# A nanobody on the helices of a Leptospira beta-lactamase

Let's begin with the surface our nanobody covers. It belongs to a beta-lactamase from Leptospira, and it is built mainly from two helical stretches, where leucine and isoleucine side chains lie among polar and charged neighbours.

Here is the target: MKYIIFLLIVFSASVYAEEHGLQVSKIGTNVYVHTSYKLLKDGYFPSNGLVIGTEEGVVLVDTAWGEEQTSQLLGWVSKNLKKPVIAVIITHFHEDRAGGIEILKKLNIPSYAGKRTISFLKEEGKSLPEKSLKDNDNLVFGKTKMEILFPGPGHSKDNLVVWLPKSKILFGGCLVKSAEANEIGNTKDADLKEWPKTIRKLEKSFSKISILVPGHQSWGGREGLKRTLELLEVSK

And here is the starting nanobody: EVQLVESGGGLVQPGRSLTLSCAASGFTVSNNVGGWYRQAPGKQRELVAAIVLSLTNYADSVKGRFTISRDNAKNSIYLQMNSLRPEDTALYYCAAYSISLGRDYWGQGTQVTVSS

Predicted starting complex, target first:
Amino acid sequence: MKYIIFLLIVFSASVYAEEHGLQVSKIGTNVYVHTSYKLLKDGYFPSNGLVIGTEEGVVLVDTAWGEEQTSQLLGWVSKNLKKPVIAVIITHFHEDRAGGIEILKKLNIPSYAGKRTISFLKEEGKSLPEKSLKDNDNLVFGKTKMEILFPGPGHSKDNLVVWLPKSKILFGGCLVKSAEANEIGNTKDADLKEWPKTIRKLEKSFSKISILVPGHQSWGGREGLKRTLELLEVSK
Amino acid sequence: EVQLVESGGGLVQPGRSLTLSCAASGFTVSNNVGGWYRQAPGKQRELVAAIVLSLTNYADSVKGRFTISRDNAKNSIYLQMNSLRPEDTALYYCAAYSISLGRDYWGQGTQVTVSS
């Protein structure tokens, strides 16, 4: 009787606590996807960014979804990679990308964003990144090269993508949907007219993608580009 | 109500050490951001050190000399200041940032003066 009651309580608490915790998944040499969660109407919804190990330290692409999970992500990097986070690239102004900027500032971790993203954050009275990126920008950390591109409006009017040319990994952010996505998602700040043109520009610009990481749900090969176009066509 | 109470400031000779303490009430330090800031006469307030979970960060000017720590049982934040220099002379503020509320809280400050 005593052990059965104790086991049930412990088992229930453990399972519930782990269903929506921050996760980090390795996808290549020194490249990881960080996944955080927000409770939406239909349950917990995943949001992805990147963790990139370099000779100079760790670079993140996007914060986690909010300040608490961003703190957990930084803790994971410290514990598991044992290198400082030296830069965080913000791919657009929404909370799942930028919601951890205040934590970064408290920890004196520099964050980078495009000028459109900074302008939108300022209009909303949100914490601002310290450094501005050009629409076509290149960052180099030791031997690690990253290409930053504003390919055009889509999910938002400021969405950036990040290309890792050595590993052939494209982080599409929320501009790109997962191959498993069943809907285009939130279009409040979207440019539905330009979004298909922007995706076709990505298809032309990045002919050899090994891994495409969407802003939400599972990643894989380049199928997310086609899936995004399909979902945009249905939403018309 | 949130209160942050600093202690441990004072006059000290160069090369000596001080420990600053910050007792928090109405606020749980273990789940939030704790920090120390300082403001020298005629200068802007600057971050000295911050702590969240097991992470710490320091201003370049104090790295290797200062250590921030937290005691969750006492709900307190500390700053160990070693090898003090005249340039460390400032009013030192305990700060806390509530993640759930998105709000900063400040103590009244404690003076540290490093002088012969």
């Amino acid at each position: 009787m005593k052990y059965i009651i104790f086991l049930l309580i412990v088992f229930s608490a453990s399972v519930y606590a782990e269903e929506h915790g921050l996760q980090v998944s390795k996808i290549g040499t020194n490249v990881y996807v960080h996944t955080s969660y927000k409770l939406l109407k239909d349950g917990y919804f995943p949001s992805n960014g990147l963790v990139i190990g370099t000779e100079e330290g760790v670079v993140l692409v996007d914060t986690a979804w909010g300040e608490e999970q961003t703190s957990q992500l930084l803790g994971w990097v410290s514990k598991n990679l044992k290198k400082p986070v030296i830069a965080v690239i913000i791919t657009h102004f929404h909370e799942d990308r930028a919601g951890g900027i205040e934590i970064l500032k408290k920890l004196n971790i520099p964050s980078y964003a495009g000028k459109r993203t900074i302008s939108f954050l300022k209009e909303e009275g949100k914490s601002l990144p310290e450094k501005s990126l050009k629409d076509n920008d290149n960052l180099v950390f030791g031997k690690t090269k990253m290409e930053i591109l504003f390919p055009g409006p889509g999910h938002s009017k400021d969405n950036l993508v990040v290309w890792l040319p050595k590993s052939k990994i494209l982080f599409g952010g929320c501009l790109v949907k997962s191959a498993e996505a069943n809907e285009i998602g939130n279009t409040k700040d979207a440019d539905l007219k330009e979004w298909p043109k922007t995706i076709r520009k990505l298809e032309k610009s990045f002919s050899k993608i090994s891994i495409l990481v969407p802003g939400h749900q599972s990643w894989g090969g380049r199928e997310g580009l086609k899936r995004t176009l399909e979902l945009l066509e249905v939403s018309k | 109500e949130v209160q942050l109470v600093e202690s441990g400031g004072g006059l000290v000779q160069p090369g000596r050490s001080l420990t600053l303490s910050c007792a928090a009430s109405g606020f749980t330090v273990s789940n939030n951001v704790g920090g120390w800031y300082r403001q020298a006469p005629g200068k802007q307030r600057e971050l000295v050190a911050a702590i969240v979970l097991s992470l710490t960060n320091y201003a370049d000017s104090v790295k290797g000399r200062f250590t921030i720590s937290r005691d969750n049982a006492k709900n307190s934040i500390y700053l160990q200041m070693n090898s003090l220099r005249p340039e460390d002379t400032a009013l030192y503020y305990c700060a806390a940032y509530s993640i759930s509320l998105g709000r900063d809280y400040w103590g009244q400050g404690t003076q540290v003066t490093v002088s012969s």

We number each chain sequentially, without an antibody numbering scheme. At the start, the binder's CDR2 meets target Ser71, Gln72, Leu74 and Leu107, while CDR3 covers target Glu67, Glu68, Glu102, Ile103 and Lys106. All the structures and binding effects we discuss are computed, and it would take experiments to confirm them. Each trial makes one mutation in the best design so far, which we call the incumbent, and is judged against it.

## L101R

We look first at binder Leu101, a CDR3 residue with no lasting target contact, which becomes arginine. The mutation is predicted to be tolerated, with no real gain, so the incumbent stays. Arginine finds no steady partner either, which probably explains why adding a charge matters so little.

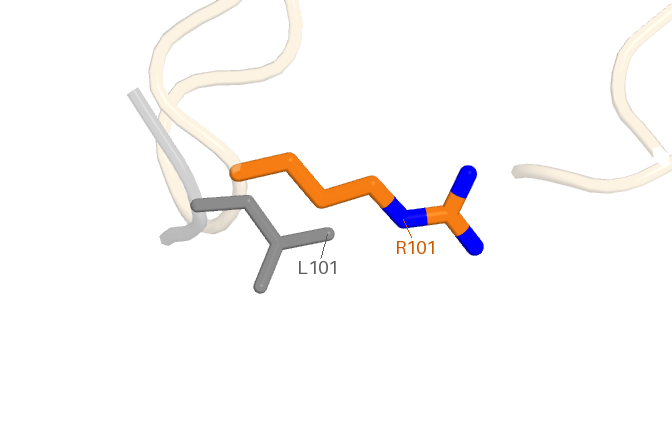
L101R, with the old side chain gray and the new one orange; target residues, blue in the close-ups, are too distant to appear here. Only one of the repeated predictions is pictured each time, with dashes for its possible hydrogen bonds; the text counts only contacts that most of the models share.

## V33D

In CDR1, Val33 just grazes target Ile103 and Lys106. With aspartate in its place, computed binding goes down sharply. The model cannot place this variant with confidence, so we have no new contacts to inspect. A charge beside the target's nonpolar isoleucine may be costly.

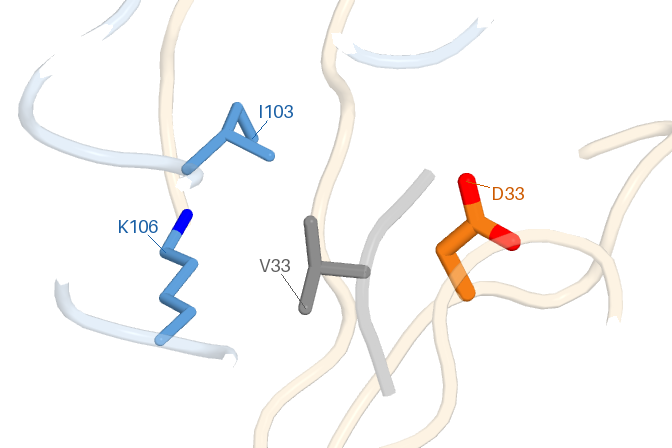
V33D beside target Ile103 and Lys106.

## L55D

Now take CDR2's Leu55, which rests against target Leu74 and Leu107, and make it aspartate. We get a large predicted loss, and no reliable binding arrangement emerges. Presumably a short carboxylate cannot replace the packing between leucines, and pays to shed its water among them.

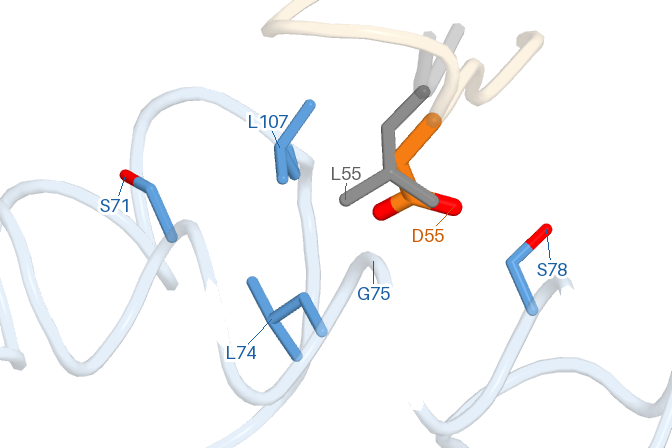
L55D with target Ser71, Leu74, Gly75, Ser78 and Leu107.

## D104W

Asp104 in CDR3 has mixed company: a salt bridge to target Lys106, and a like charge nearby on target Glu102. What happens with tryptophan? It is predicted to be severely damaging, leaving the binder's placement uncertain. Losing the salt bridge, adding bulk, or both may outweigh any relief from repulsion.

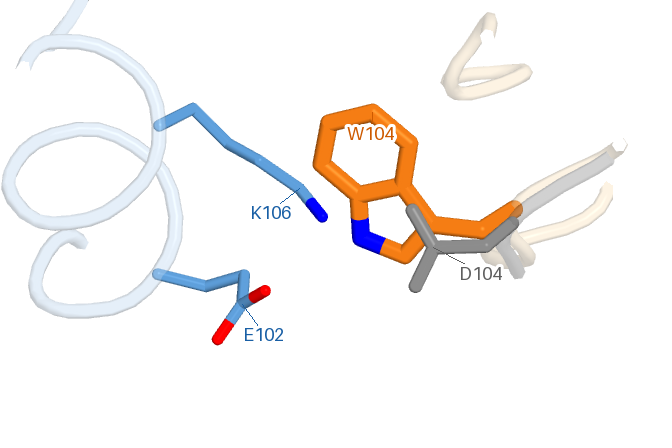
D104W laid onto the earlier design's pose, near target Glu102 and Lys106.

## G102K

Staying in CDR3, we change binder Gly102, which has no steady target contact, to lysine. Computed binding goes up substantially, and this variant becomes the incumbent. The lysine lies against target Glu67 and forms a salt bridge with it, a plausible source of the gain. CDR2 adjusts too: Val52 takes over packing against target Ser71 from Leu53, and Asn57 loses its packing against target Leu107.

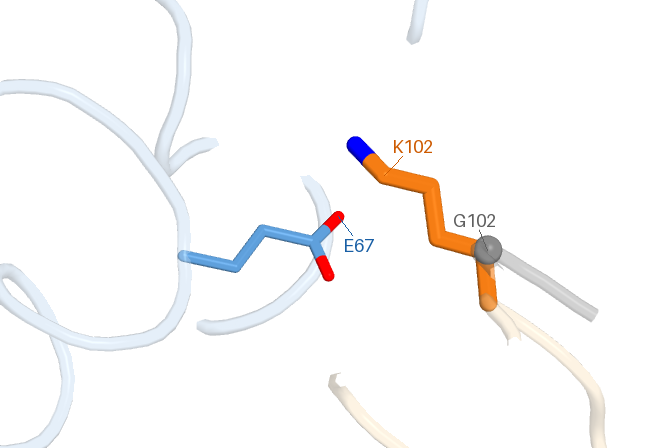
G102K beside target Glu67.

## A50Y

Ala50 in CDR2 touches target Leu107, and this trial enlarges it to tyrosine. By the model, the variant is far less likely to bind. The ring meets target Lys106 instead, and binder Ser54 loses its hydrogen bonds to target Gly75 and Ser78. Tyrosine may be too large to fit without displacing the loop.

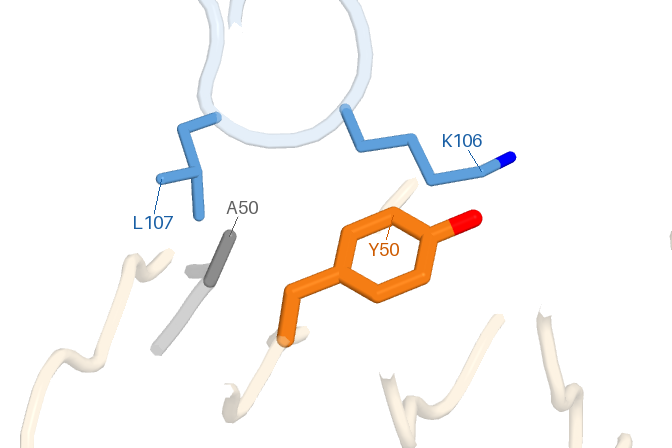
A50Y with target Lys106 and Leu107.

## S54M

Consider Ser54 itself. This CDR2 residue hydrogen-bonds to the backbone of target Gly75 and, through its own backbone, to target Ser78. Methionine here is predicted to destabilize the complex. It holds no steady contact, and binder residues 50, 52 and 53 each lose some packing. A long nonpolar side chain seems poorly suited to this polar spot.

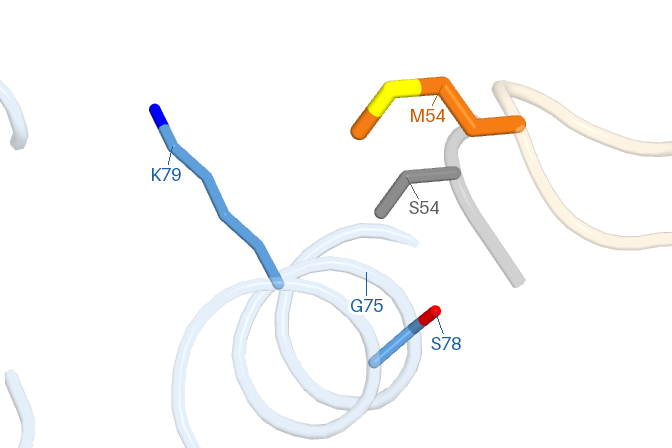
S54M near target Gly75, Ser78 and Lys79.

## S54D

We return to the same serine, with its bonds to target Gly75 and Ser78, and try aspartate. Computed binding is essentially unchanged, so serine stays. Aspartate gives up the Gly75 bond but keeps the one to Ser78 and leans against target Lys79. That contact, with an oppositely charged neighbour, may compensate.

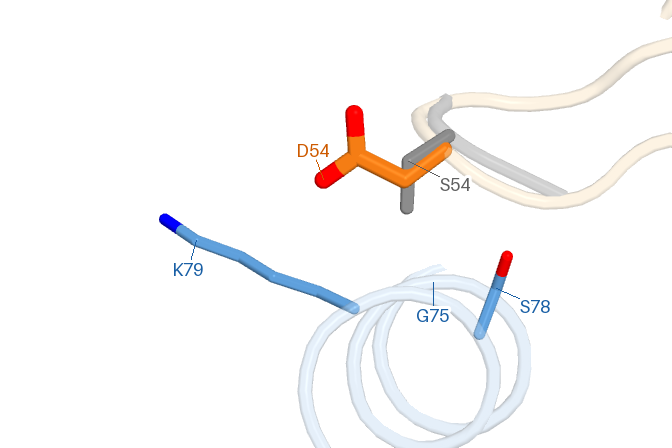
S54D near target Gly75, Ser78 and Lys79.

## V33T

Binder Val33 now lightly brushes target Ile103, Lys106 and Leu107. Threonine has nearly the same shape, with a hydroxyl replacing a methyl. The swap brings a large predicted loss. Only a faint contact with Ile103 remains, and CDR2 packing rearranges. Taken with the aspartate result, this suggests that position 33 needs to be nonpolar, however light its contacts.

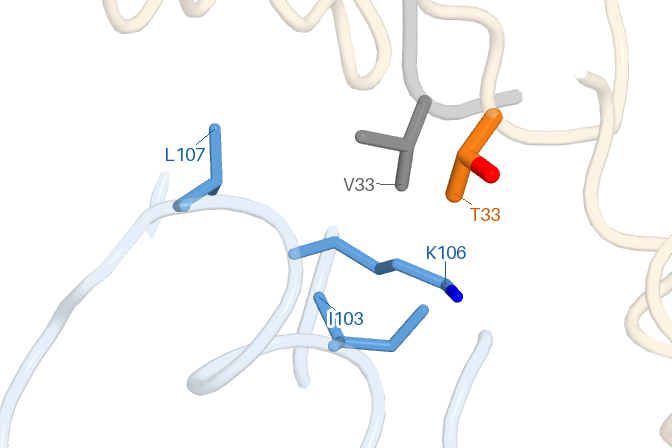
V33T with target Ile103, Lys106 and Leu107.

## I51F

Ile51 in CDR2 makes only glancing contact with target Leu107, and here it becomes phenylalanine. This is predicted to be advantageous, and we carry it forward. The ring is just as marginal a partner for Leu107, and binder Ala50 loses its packing there. The contacts don't explain this gain.

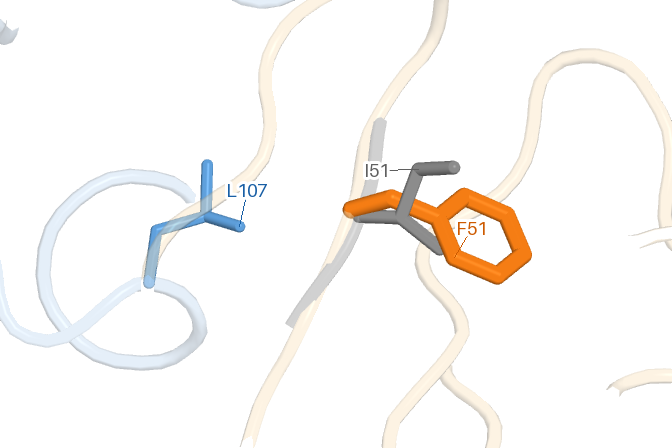
I51F beside target Leu107.

## V52A

Next door, binder Val52 sits against target Ser71, Leu74 and Leu107. Trimming it to alanine is predicted to destabilize the complex greatly. Alanine scarcely reaches Ser71 and Leu107, and binder residues 54 and 55 lose contacts with target Ser78. Contacts gained elsewhere, including a renewed salt bridge from binder Lys102 to target Glu67, apparently cannot make up for the missing nonpolar bulk.

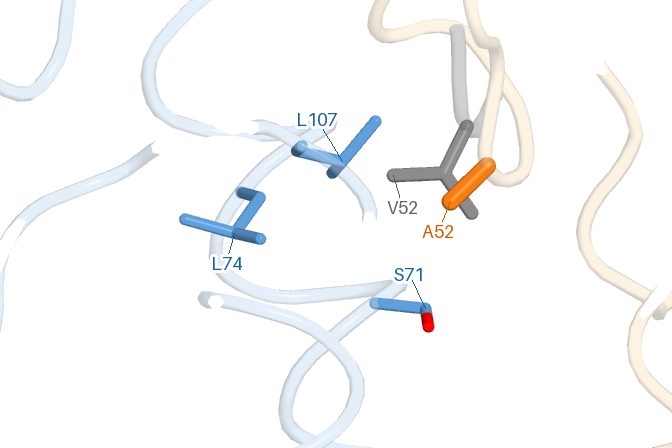
V52A with target Ser71, Leu74 and Leu107.

## Y97G

Tyr97 in CDR3 hydrogen-bonds to target Glu67 and nestles among target Glu67, Glu102, Ile103 and Lys106. Glycine removes the whole side chain. Computed binding drops steeply, and the model offers no trustworthy complex. The tyrosine probably anchors CDR3 across both helical stretches, though glycine's flexibility could also hurt.

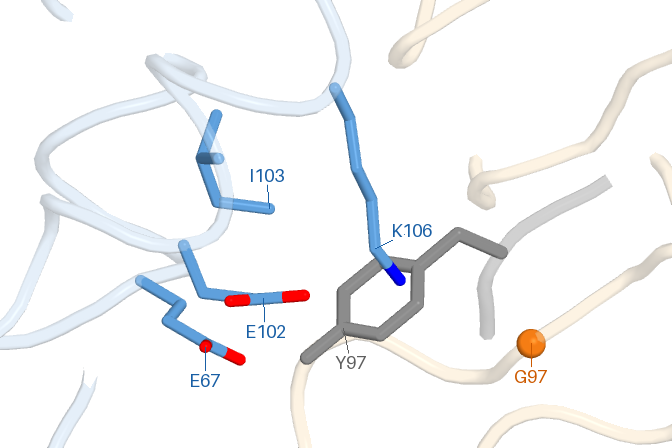
Y97G among target Glu67, Glu102, Ile103 and Lys106.

## K102Y

In the incumbent, binder Lys102 rests on target Glu67, without a steady salt bridge. We substitute tyrosine, and the mutation is predicted to be highly damaging. Tyrosine rests on Glu67 too, so the contacts alone don't separate them. Lysine's advantage over both glycine and tyrosine may be its positive charge near an acidic patch.

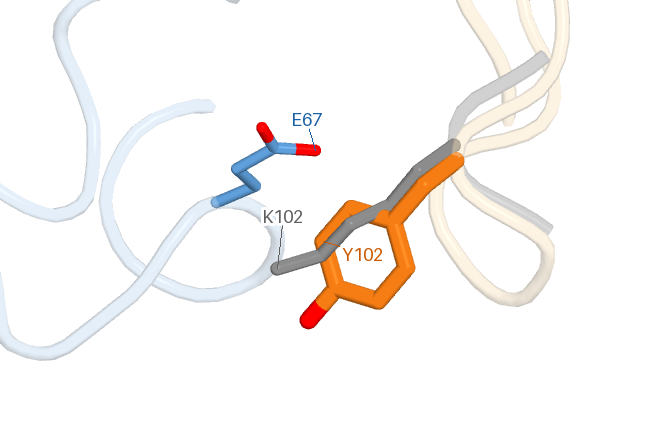
K102Y beside target Glu67.

## L53T

Leu53 in CDR2 lies against target Gln72, and we exchange it for threonine. By the model, the variant is about as likely to bind, and the incumbent keeps leucine. Threonine contacts target Ser71 and hydrogen-bonds to the backbones of target Ser71 and Gly75. It looks like an even trade between the old packing and the new polar contacts.

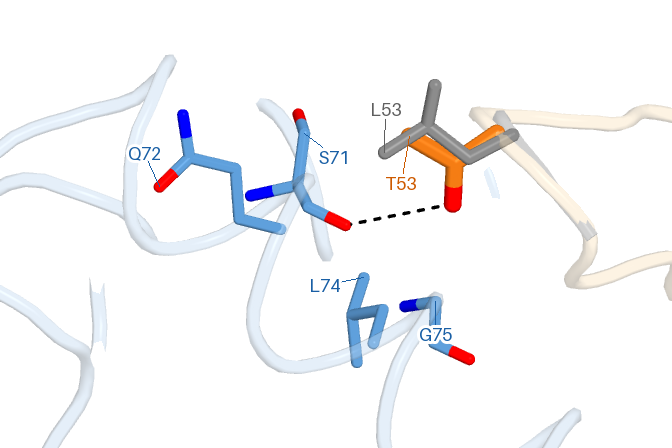
L53T with target Ser71, Gln72, Leu74 and Gly75.

## L55Y

Binder Leu55 now touches target Leu74, Ser78 and Leu107. Changing it to tyrosine gives a predicted gain and a new incumbent. Tyrosine keeps those partners, extends to target loop residues Pro84, Val85 and Ile109, and hydrogen-bonds to the backbone of Val85. Compare aspartate at this position: tyrosine likely suits the site because it covers the nonpolar surface and carries its polar group out to a partner.

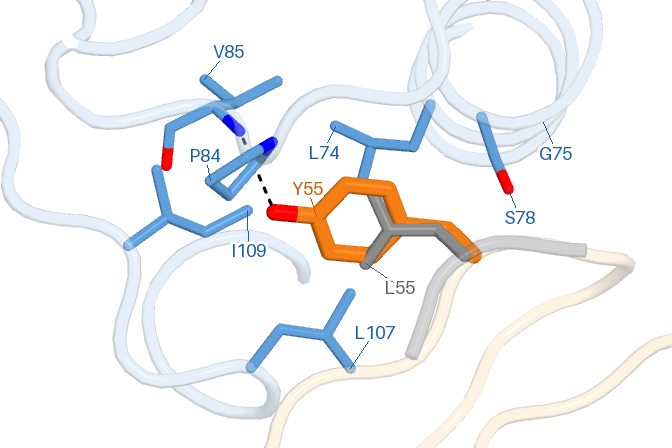
L55Y with target residues including Leu74, Ser78, Pro84, Val85, Leu107 and Ile109.

## N57F

Asn57 in CDR2 hydrogen-bonds to the backbone of target Leu107. With phenylalanine there, computed binding goes down a long way. The ring contacts target Leu74, Ser78 and Leu107, but the hydrogen bond is gone, as is the one from binder Ser54 to target Gly75. New packing apparently cannot repay the loss of those bonds.

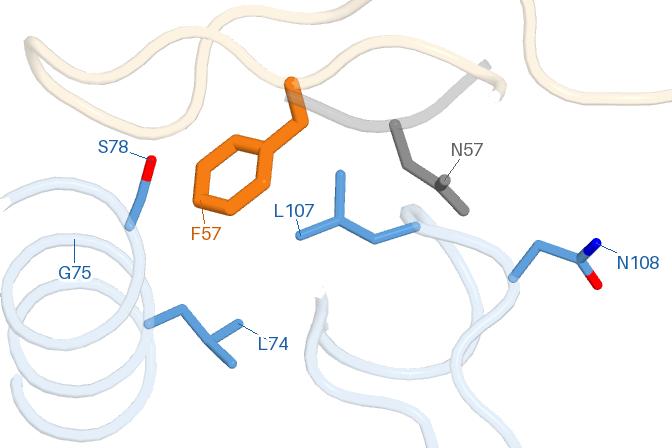
N57F with target Leu74, Gly75, Ser78, Leu107 and Asn108.

## S98V

Ser98 in CDR3, which has no persistent target partner, becomes valine. The change is predicted to be tolerated, without benefit, and the incumbent stands. Valine makes no steady contact either, which may be why little changes, even though binder Ile99 loses its packing against target Glu68.

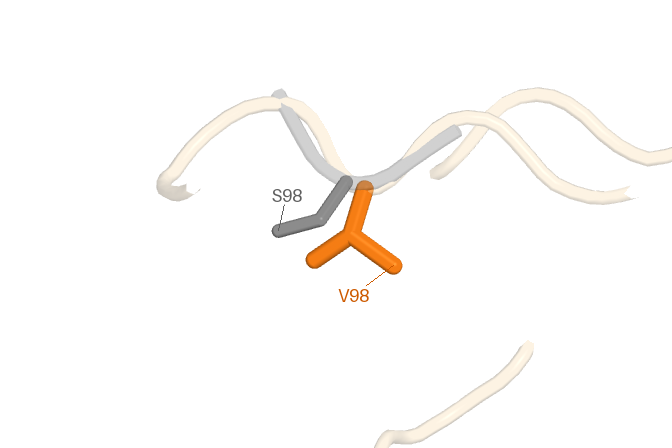
S98V, with no target residue near enough to draw.

## I51F/L55Y/G102K

Our best design overall carries I51F/L55Y/G102K. By the model it is far more likely to bind than the start, and its interface is predicted with confidence.

Here is its sequence: EVQLVESGGGLVQPGRSLTLSCAASGFTVSNNVGGWYRQAPGKQRELVAAFVLSYTNYADSVKGRFTISRDNAKNSIYLQMNSLRPEDTALYYCAAYSISLKRDYWGQGTQVTVSS

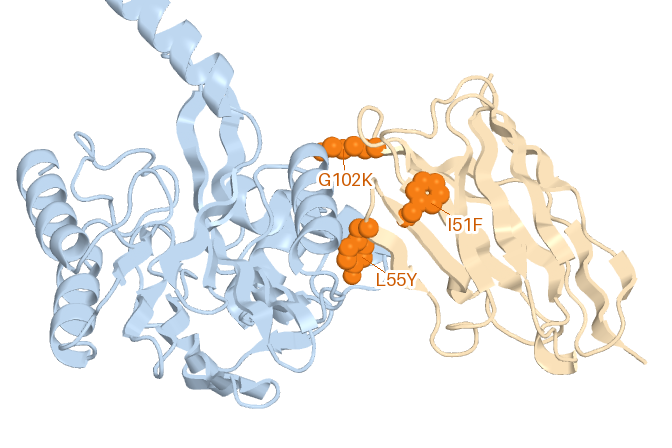
The whole final complex, with the target pale blue, the binder pale orange and the I51F/L55Y/G102K side chains as orange spheres.

So what does this target want? Around its Leu74 and Leu107, the predictions favor nonpolar packing from CDR2: valine at binder position 52, and tyrosine at 55 reaching the backbone of target Val85. Alongside them, they favor compact hydrogen-bonding residues, with asparagine at 57 and serine or aspartate at 54. Position 53 accepts leucine or threonine, and phenylalanine is preferred at 51 for reasons we cannot see in the contacts.

In CDR3, the predictions favor Tyr97 spanning the two helical stretches and Asp104 pairing with target Lys106. Binder Ile99 adds packing, though no trial tests it. They also favor lysine at binder position 102, perhaps for its charge, although its contact with target Glu67 is not steady in the final complex. Binder positions 98 and 101 accept the substitutions tried.

On the binder, the predictions argue against polarity at 33, a large ring at 50 or 104, a negative charge at 55, and shrinking 52 or 97. They also argue against trading the hydrogen bonds at 54 and 57 for nonpolar bulk, even when, as at 57, the larger side chain touches more of the target.